Nanobody substitutions against archaeal ribosomal protein L30e

The target was L30e from Candidatus Thermoplasmatota, a small protein of the 50S ribosomal subunit, and the binder was a 126-residue nanobody. All outcomes here were predicted from computed models of the two proteins together, and neither structures nor binding were measured.

Target sequence: MEEQELLRELRRAAESGRITIGLRTTRKALKRGELRLIIAASNCPDEELISKEEIEGVKVIRVSRRNTDLGAFIGKPFPVSVVGIVDPGNSKILQVAGVS

Starting nanobody: QVQLVESGGGLVQAGGSLRLSCAVSGRISSNYIMGWFRQAPGKEREFVAGISLSDDRTYVADSAKGRFTISRDNAKNSVYLQMDSLKPEDTALYYCAAFNPFYSDPEDNEDDIDYWGQGTQVTVSS

Modelled complex:
């Protein structure tokens, strides 16, 4: 239930806000202090993202969707393993994720 | 040590077809996607199509679905883009590239994509 709402708000954030895609871009944004939330696919290979609920003060949520599903869900034609939220735009993704 | 060399571009009338080829010298890890990007004048580079080297699953951008087909020939170490029903808006410099989708955003100019070709021009006239 909560995951389905999270994924709907993720799509809205991708459309109206600013997200990062992929581990390198997301880690760069993390180091710059730009991230509000990190979302990882169920088959994300990164050990830190699959084992921690928080990295450098930013909440990490692992969803049940594989990278191909996650990519398609956010409107990308290629697989996506990691998404960072910089600007939620018109979405309620931070509220749904429990980020304040 | 890895080189990607594109060929097959040219001038074609709207509705026509072209086949682009990307010859690979060297080895690319099987967890990469090889594919095609394009950049029209004044526009950002965009993903067109890709093929997974591990399982041959293909990915095609919405703007190209139904018109472009990606394939590869392992014996020739080559990737192909068959472009049918071409439109003037397909006019662009087309690049062969390889990236690992776990680590890279292929549409972000700041993200390092590991391998790029030099590009081949496709011009579609009305």
């Amino acid at each position: 239930m909560e995951e389905q709402e999270l994924l709907r708000e993720l799509r809205r954030a991708a459309e109206s806000g600013r997200i990062t895609i992929g581990l390198r871009t997301t880690r760069k944004a993390l180091k710059r202090g730009e991230l509000r939330l990190i979302i990882a696919a169920s088959n994300c290979p990164d050990e830190e993202l699959i084992s921690k609920e928080e990295i450098e003060g930013v909440k990490v949520i692992r969803v049940s969707r594989r990278n191909t599903d996650l990519g398609a869900f956010i409107g990308k034609p290629f697989p996506v393993s990691v998404v960072g939220i910089v600007d939620p735009g018109n979405s309620k993704i931070l509220q749904v994720a429990g980020v304040s | 040590q890895v080189q990607l060399v594109e060929s097959g571009g040219g001038l074609v009338q709207a509705g026509g077809s072209l086949r682009l080829s990307c010859a690979v010298s060297g080895r690319i890890s099987s967890n990469y996607i090889m594919g095609w990007f394009r950049q029209a004048p004044g526009k950002e580079r965009e993903f067109v199509a890709g093929i997974s080297l591990s399982d041959d699953r293909t990915y095609v951008a919405d703007s190209a679905k139904g018109r472009f087909t990606i394939s590869r020939d392992n014996a020739k170490n080559s990737v192909y883009l068959q472009m049918d029903s071409l439109k003037p808006e397909d006019t662009a410099l087309y690049y062969c590239a390889a990236f690992n989708p776990f680590y890279s955003d292929p549409e972000d100019n700041e993200d390092d994509i590991d391998y790029w070709g030099q590009g081949t021009q496709v011009t579609v006239s009305s």

Residues are numbered sequentially along each chain, without an antibody numbering scheme. The site on the target comprised I21 in a strand, helical residues L23, R24, T25, N67 and T68, and loop residues G22, N43, P45, K76, P77, F78, P79 and S81. It offered nonpolar rings, exposed backbone and the positive charges of R24 and K76. The nanobody approached it mainly through CDR3, with additional contacts from CDR1, CDR2 and the framework. Each mutant was built on and compared with the baseline, the leading design at that point, which was initially the starting nanobody.

1. Changing N to W at position 109, in CDR3, gave a poorer predicted binder. Neither side chain made lasting contact with the target, so the large indole had no partner there. Nearby, the binder's F102 lost its backbone hydrogen bond to target L23 while gaining one to S81 and a contact with N43, and the binder's Y103 reached target P45. These mixed, indirect changes did not clearly explain the result, and N109 stayed.

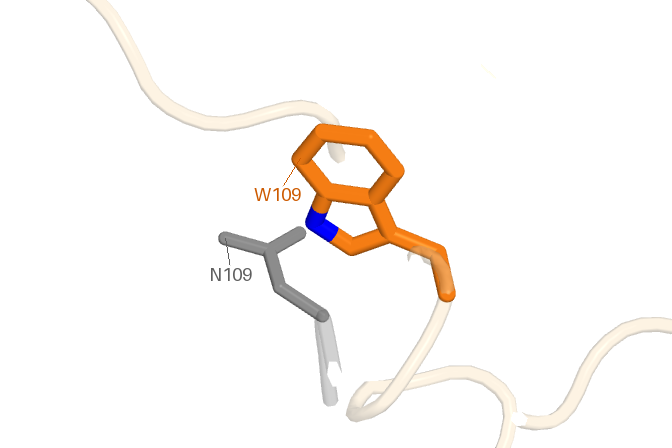
N to W at position 109, with the old binder laid onto the new pose and no target residue near enough to draw; close-ups show old side chains in gray, new ones in orange and target residues in blue. These views use one predicted model apiece and draw its polar contacts as dashes; the description keeps to bonds found in a majority of the models.

2. The pair I to L at position 33, in CDR1, and F to M at position 102, in CDR3, was a predicted loss. In the baseline, I33 rested against target P79, while F102 lay against P45 and S81 and shared a backbone hydrogen bond with L23. The mutant could not be placed reliably on the target, leaving no new contacts to interpret. Flexible methionine may have been a poor substitute for a flat ring, but the two effects could not be separated, and neither substitution was kept.

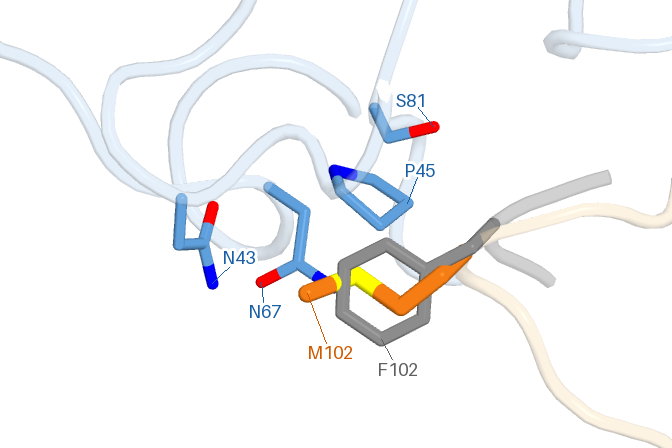
F to M at position 102, with target N43, P45, N67 and S81.

3. Combining F to Y at position 102 with D to N at position 105, both in CDR3, was predicted to be harmful. Y102 still touched target P45 and made a backbone hydrogen bond to S81, but the bond to L23 disappeared. N105 preserved the aspartate's contact with target I21 and added a hydrogen bond to its backbone, which an amide can donate and a carboxylate cannot. Any benefit from that bond was apparently outweighed, and the baseline was unchanged.

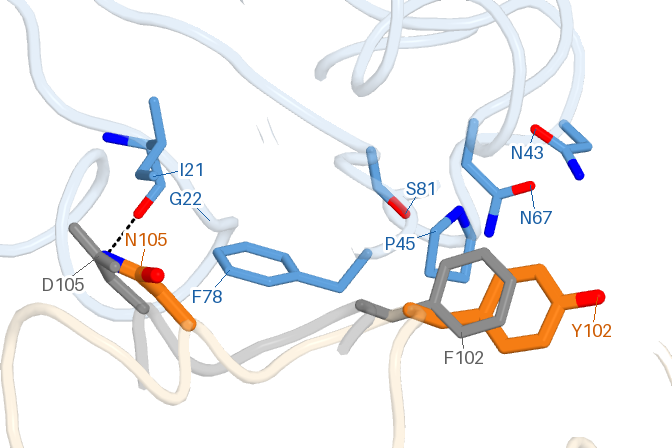
F to Y at position 102 and D to N at position 105, with target residues including I21, P45 and S81.

4. With P to E at position 101 and D to N at position 105, both in CDR3, the mutant was a far better predicted binder. P101 had leaned on target P79, whereas E101 hydrogen-bonded to N67. N105 stayed against target I21. The binder's F102 also engaged more of the site, adding contacts with N43 and N67 and a backbone hydrogen bond to S81 while keeping its bond to L23. Removing the proline may have let the loop settle more closely, and a neutral amide may have suited nonpolar I21 better than a charge. Neither substitution was tested alone, and both entered the new baseline.

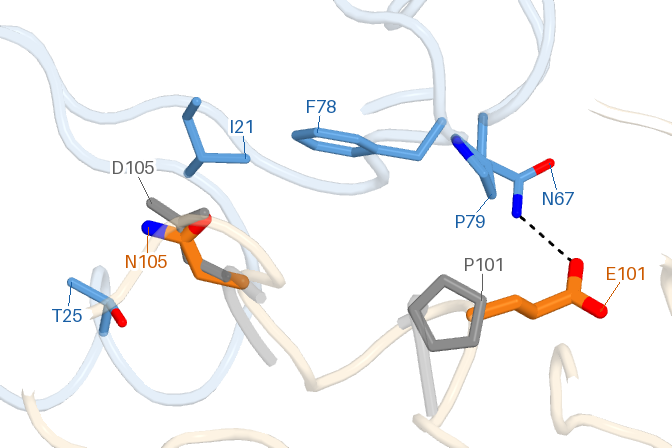
P to E at position 101 and D to N at position 105, with target I21, T25, N67, F78 and P79.

5. A large predicted loss followed F to T at position 102 together with Y to W at position 103. These neighbors had held the backbone of target L23 and R24 through hydrogen bonds, and both had touched P45. The mutant's model was too uncertain to show what replaced those interactions. Shrinking one ring to a small polar group while enlarging the next plausibly spoiled the fit, and both were discarded.

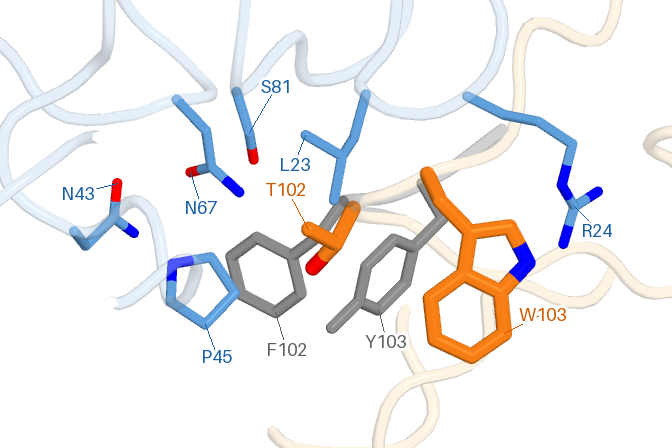
F to T at position 102 and Y to W at position 103, with target L23, R24, N43, P45, N67 and S81.

6. The mutant carrying F to Y at position 102 and P to L at position 106 was expected to be a much weaker binder. Y102 kept target P45 and the backbone bond to S81, but lost N43, N67 and the bond to L23. L106 touched target F78, as the proline had, though leucine would restrain CDR3 less. The binder's S104 also lost its hydrogen bond to target R24. New contacts elsewhere, including E101 against target P79, evidently did not compensate, and the baseline stood.

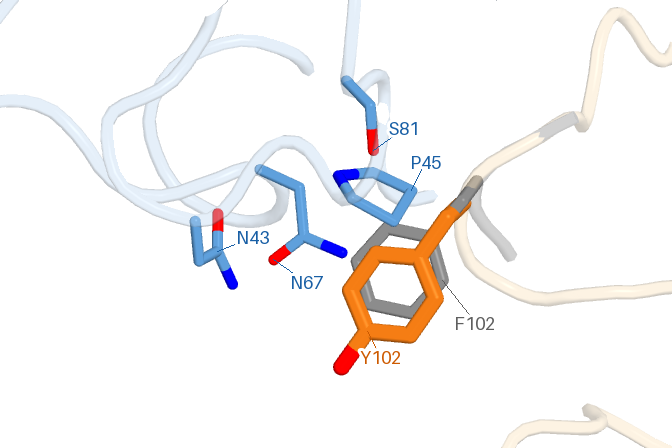
F to Y at position 102, with target N43, P45, N67 and S81.

7. On its own, F to N at position 102 was predicted to be very harmful. The asparagine touched target P45 and hydrogen-bonded to S81, but gave up N43, N67 and the backbone bond to L23. The binder also lost the hydrogen bond from E101 to target N67 and the salt bridge from D112 to R24. This suggested that the phenyl ring both filled its patch and helped position the surrounding loop, which a small amide could not do. F102 was retained.

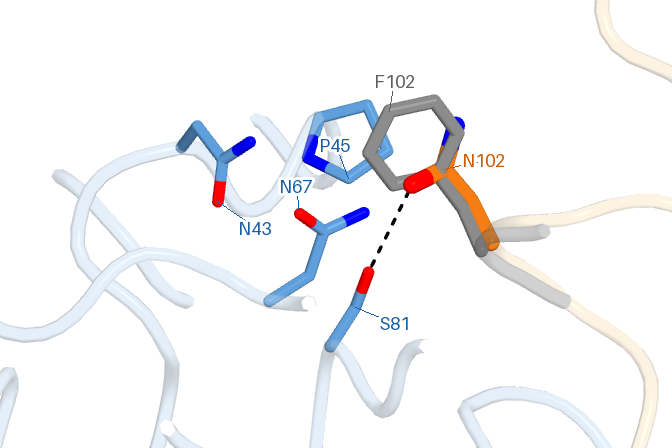
F to N at position 102, with target N43, P45, N67 and S81.

8. In CDR2, Y to I at position 59 made a far poorer predicted binder. The tyrosine had spanned target T68, P77, F78 and P79, whereas isoleucine reached only the prolines. The binder's framework residue F47 also lost target F78, and F102 lost its backbone bond to L23. Hydrophobicity alone seemed insufficient on this surface, which probably needed the reach and flat face of the ring. The tyrosine stayed.

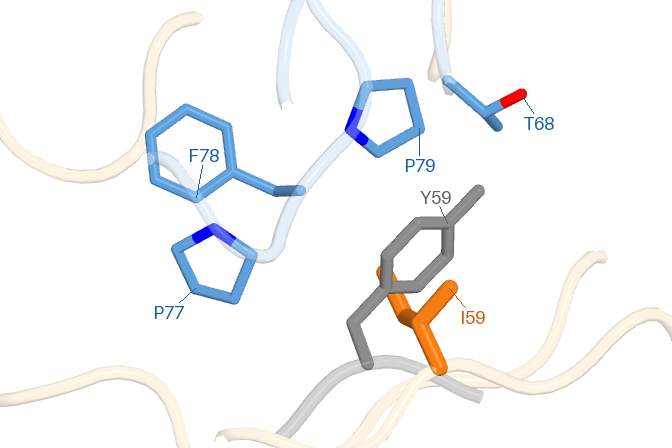
Y to I at position 59, with target T68, P77, F78 and P79.

9. Substituting F to I at position 102 and D to E at position 112, in CDR3, brought a large predicted loss. F102 had covered the patch around target P45, and D112 had formed a salt bridge with R24. No dependable arrangement emerged for the mutant. Isoleucine lacked the ring and glutamate carried its charge on a longer arm, so either could have disturbed the fit. Neither was carried forward.

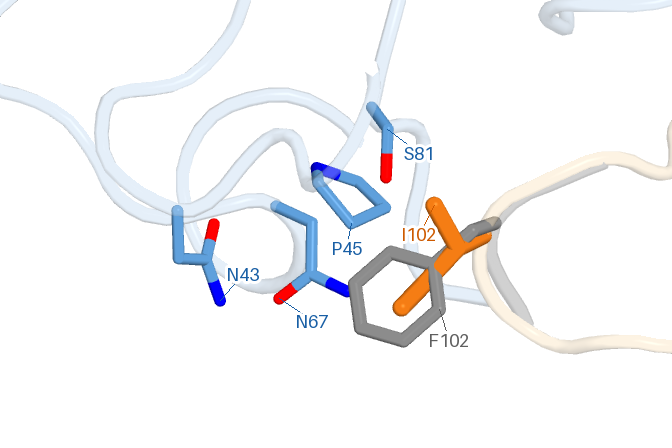
F to I at position 102, with target N43, P45, N67 and S81.

10. P to L at position 106 with D to A at position 114, both in CDR3, was expected to give a much weaker binder. Leucine again preserved the contact with target F78, but alanine could not replace the aspartate's salt bridge to R24 and made no persistent contact. The binder's Y59 also lost target P77 and F78. Either the missing charge or a disturbed fit around F78 could have been responsible, and the pair was dropped.

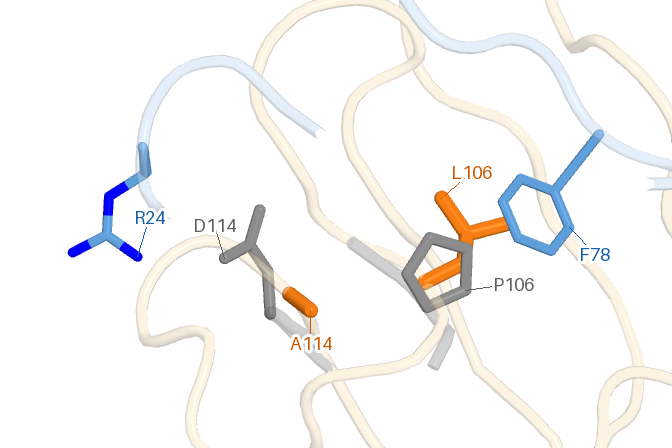
P to L at position 106 and D to A at position 114, with target R24 and F78.

11. The single CDR3 substitution E to V at position 107 was predicted to be strongly harmful. Glutamate had lain against target K76 and F78 and formed a salt bridge with the lysine. Valine kept only F78, and the binder's F102 lost target N43 and its backbone bond to L23. The position appeared to need both length and negative charge, so E107 remained.

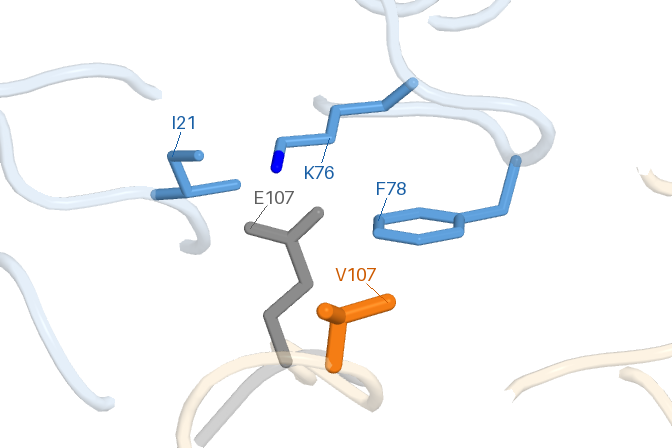
E to V at position 107, with target I21, K76 and F78.

12. Two conservative substitutions, Y to F at position 103 and S to T at position 104, yielded a far poorer predicted binder. F103 reproduced the tyrosine's backbone bonds to target L23 and R24 and its contacts with those residues and P45. T104, however, only grazed R24, where serine had made a hydrogen bond, and the binder's F102 lost N43 and its bond to L23. The added methyl group may have crowded the loop, although the missing tyrosine hydroxyl could also have mattered. Both were set aside.

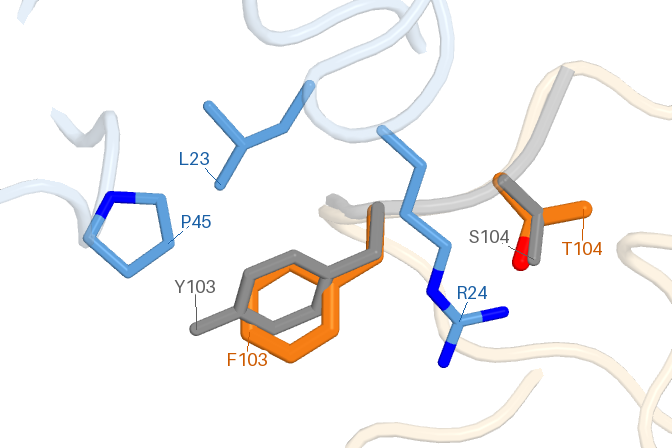
Y to F at position 103 and S to T at position 104, with target L23, R24 and P45.

13. F to E at position 102 was a large predicted loss. Where phenylalanine had nestled among target N43, P45, N67 and S81, the glutamate mutant had no trustworthy placement to examine. A carboxylate would probably pay heavily for leaving water to enter this uncharged patch, and the baseline was kept.

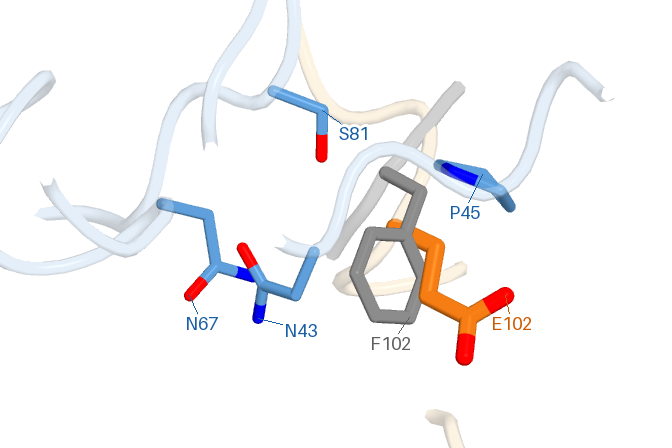
F to E at position 102, with target N43, P45, N67 and S81.

14. Changing D to S at position 111, in CDR3, gave a better predicted binder. D111 had formed a salt bridge with target R24 in the starting design, but had no consistent contact in the baseline, and serine had none either. The only contact to go was between the binder's A61 and target P77, so the contacts did not explain the gain. Removing an unpaired charge from an acidic loop may have eased internal repulsion. S111 joined the baseline.

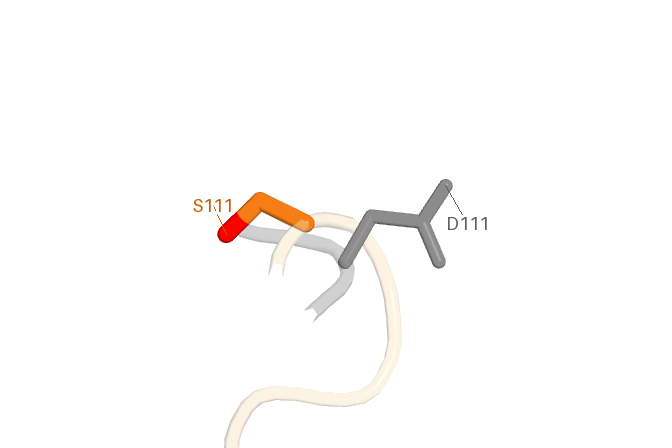
D to S at position 111, with no target residue near enough to draw.

15. Tested alone, F to Y at position 102 was expected to make a much weaker binder. Tyrosine kept target P45, N67 and the backbone bond to S81, but lost N43 and, as in both earlier tyrosine mutants, the backbone bond to L23. The patch apparently could not take the extra hydroxyl without the residue shifting. Phenylalanine stayed in place.

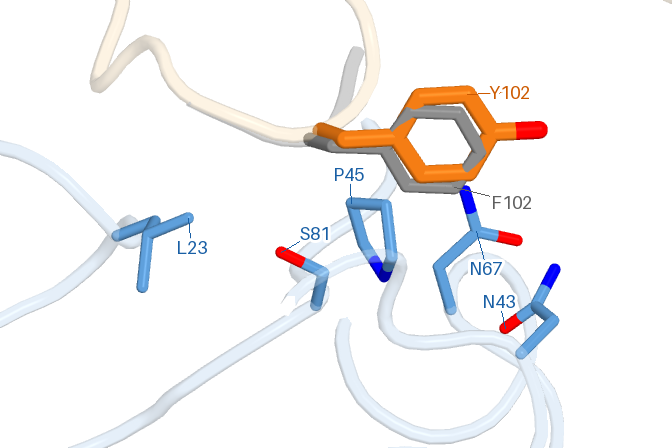
F to Y at position 102, with target L23, N43, P45, N67 and S81.

16. Pairing I to L at position 33 with E to P at position 101 was predicted to be very harmful. Leucine touched target P79 as isoleucine had. The restored proline also rested on P79, whereas E101 in this baseline had only brushed N67 and P79. The binder gained a hydrogen bond from D108 to target T25, but lost those from Y59 to T68 and from F102 to L23, and E107 lay less closely against K76. This fitted the idea that proline constrained the loop unfavorably, though L33 might have shared the blame. Neither was adopted.

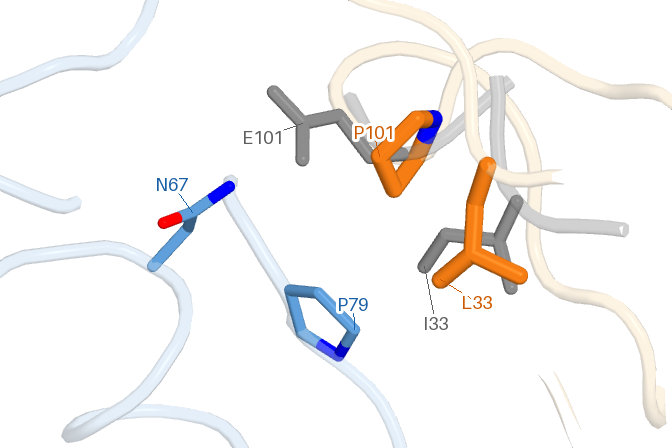
I to L at position 33 and E to P at position 101, with target N67 and P79.

The best design overall was mutant 14, carrying P to E at position 101, D to N at position 105 and D to S at position 111. It was a far better predicted binder than the starting nanobody, and its interface was modeled with confidence.

Final nanobody: QVQLVESGGGLVQAGGSLRLSCAVSGRISSNYIMGWFRQAPGKEREFVAGISLSDDRTYVADSAKGRFTISRDNAKNSVYLQMDSLKPEDTALYYCAAFNEFYSNPEDNESDIDYWGQGTQVTVSS

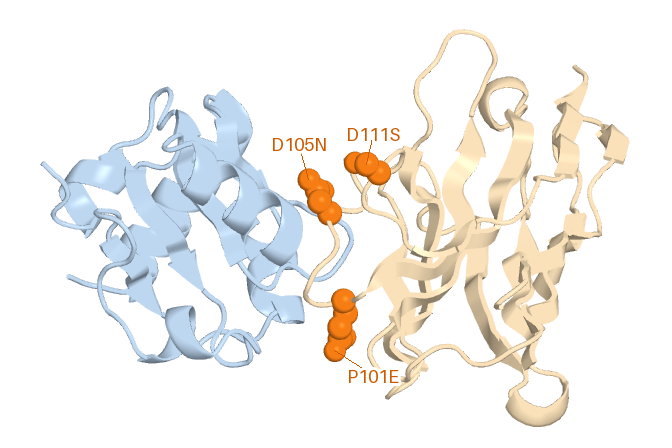
The whole final complex, with the target in pale blue, the binder in pale orange and the side chains that differ from the start as orange spheres.

The predictions favored a binder with phenylalanine at position 102, seated among target N43, P45, N67 and S81, with its backbone and that of Y103 bonded to the L23 and R24 segment. They also favored tyrosine at binder position 59 across target T68 and P77 to P79, accompanied by nonpolar I33, F47 and P106. Target K76 was better matched by the long, acidic E107 than by valine. Target R24 was served by the binder's small, hydrogen-bonding S104 and acidic D112 and D114, although these were only changed in pairs with other substitutions.

Around that core, the models preferred E101 together with neutral N105, and serine over an unpaired aspartate at position 111. The clearest things to avoid were replacing F102, even with tyrosine, trading the ring of Y59 for a short aliphatic group, removing the partner of target K76, and adding tryptophan at position 109, where it touched nothing on the target.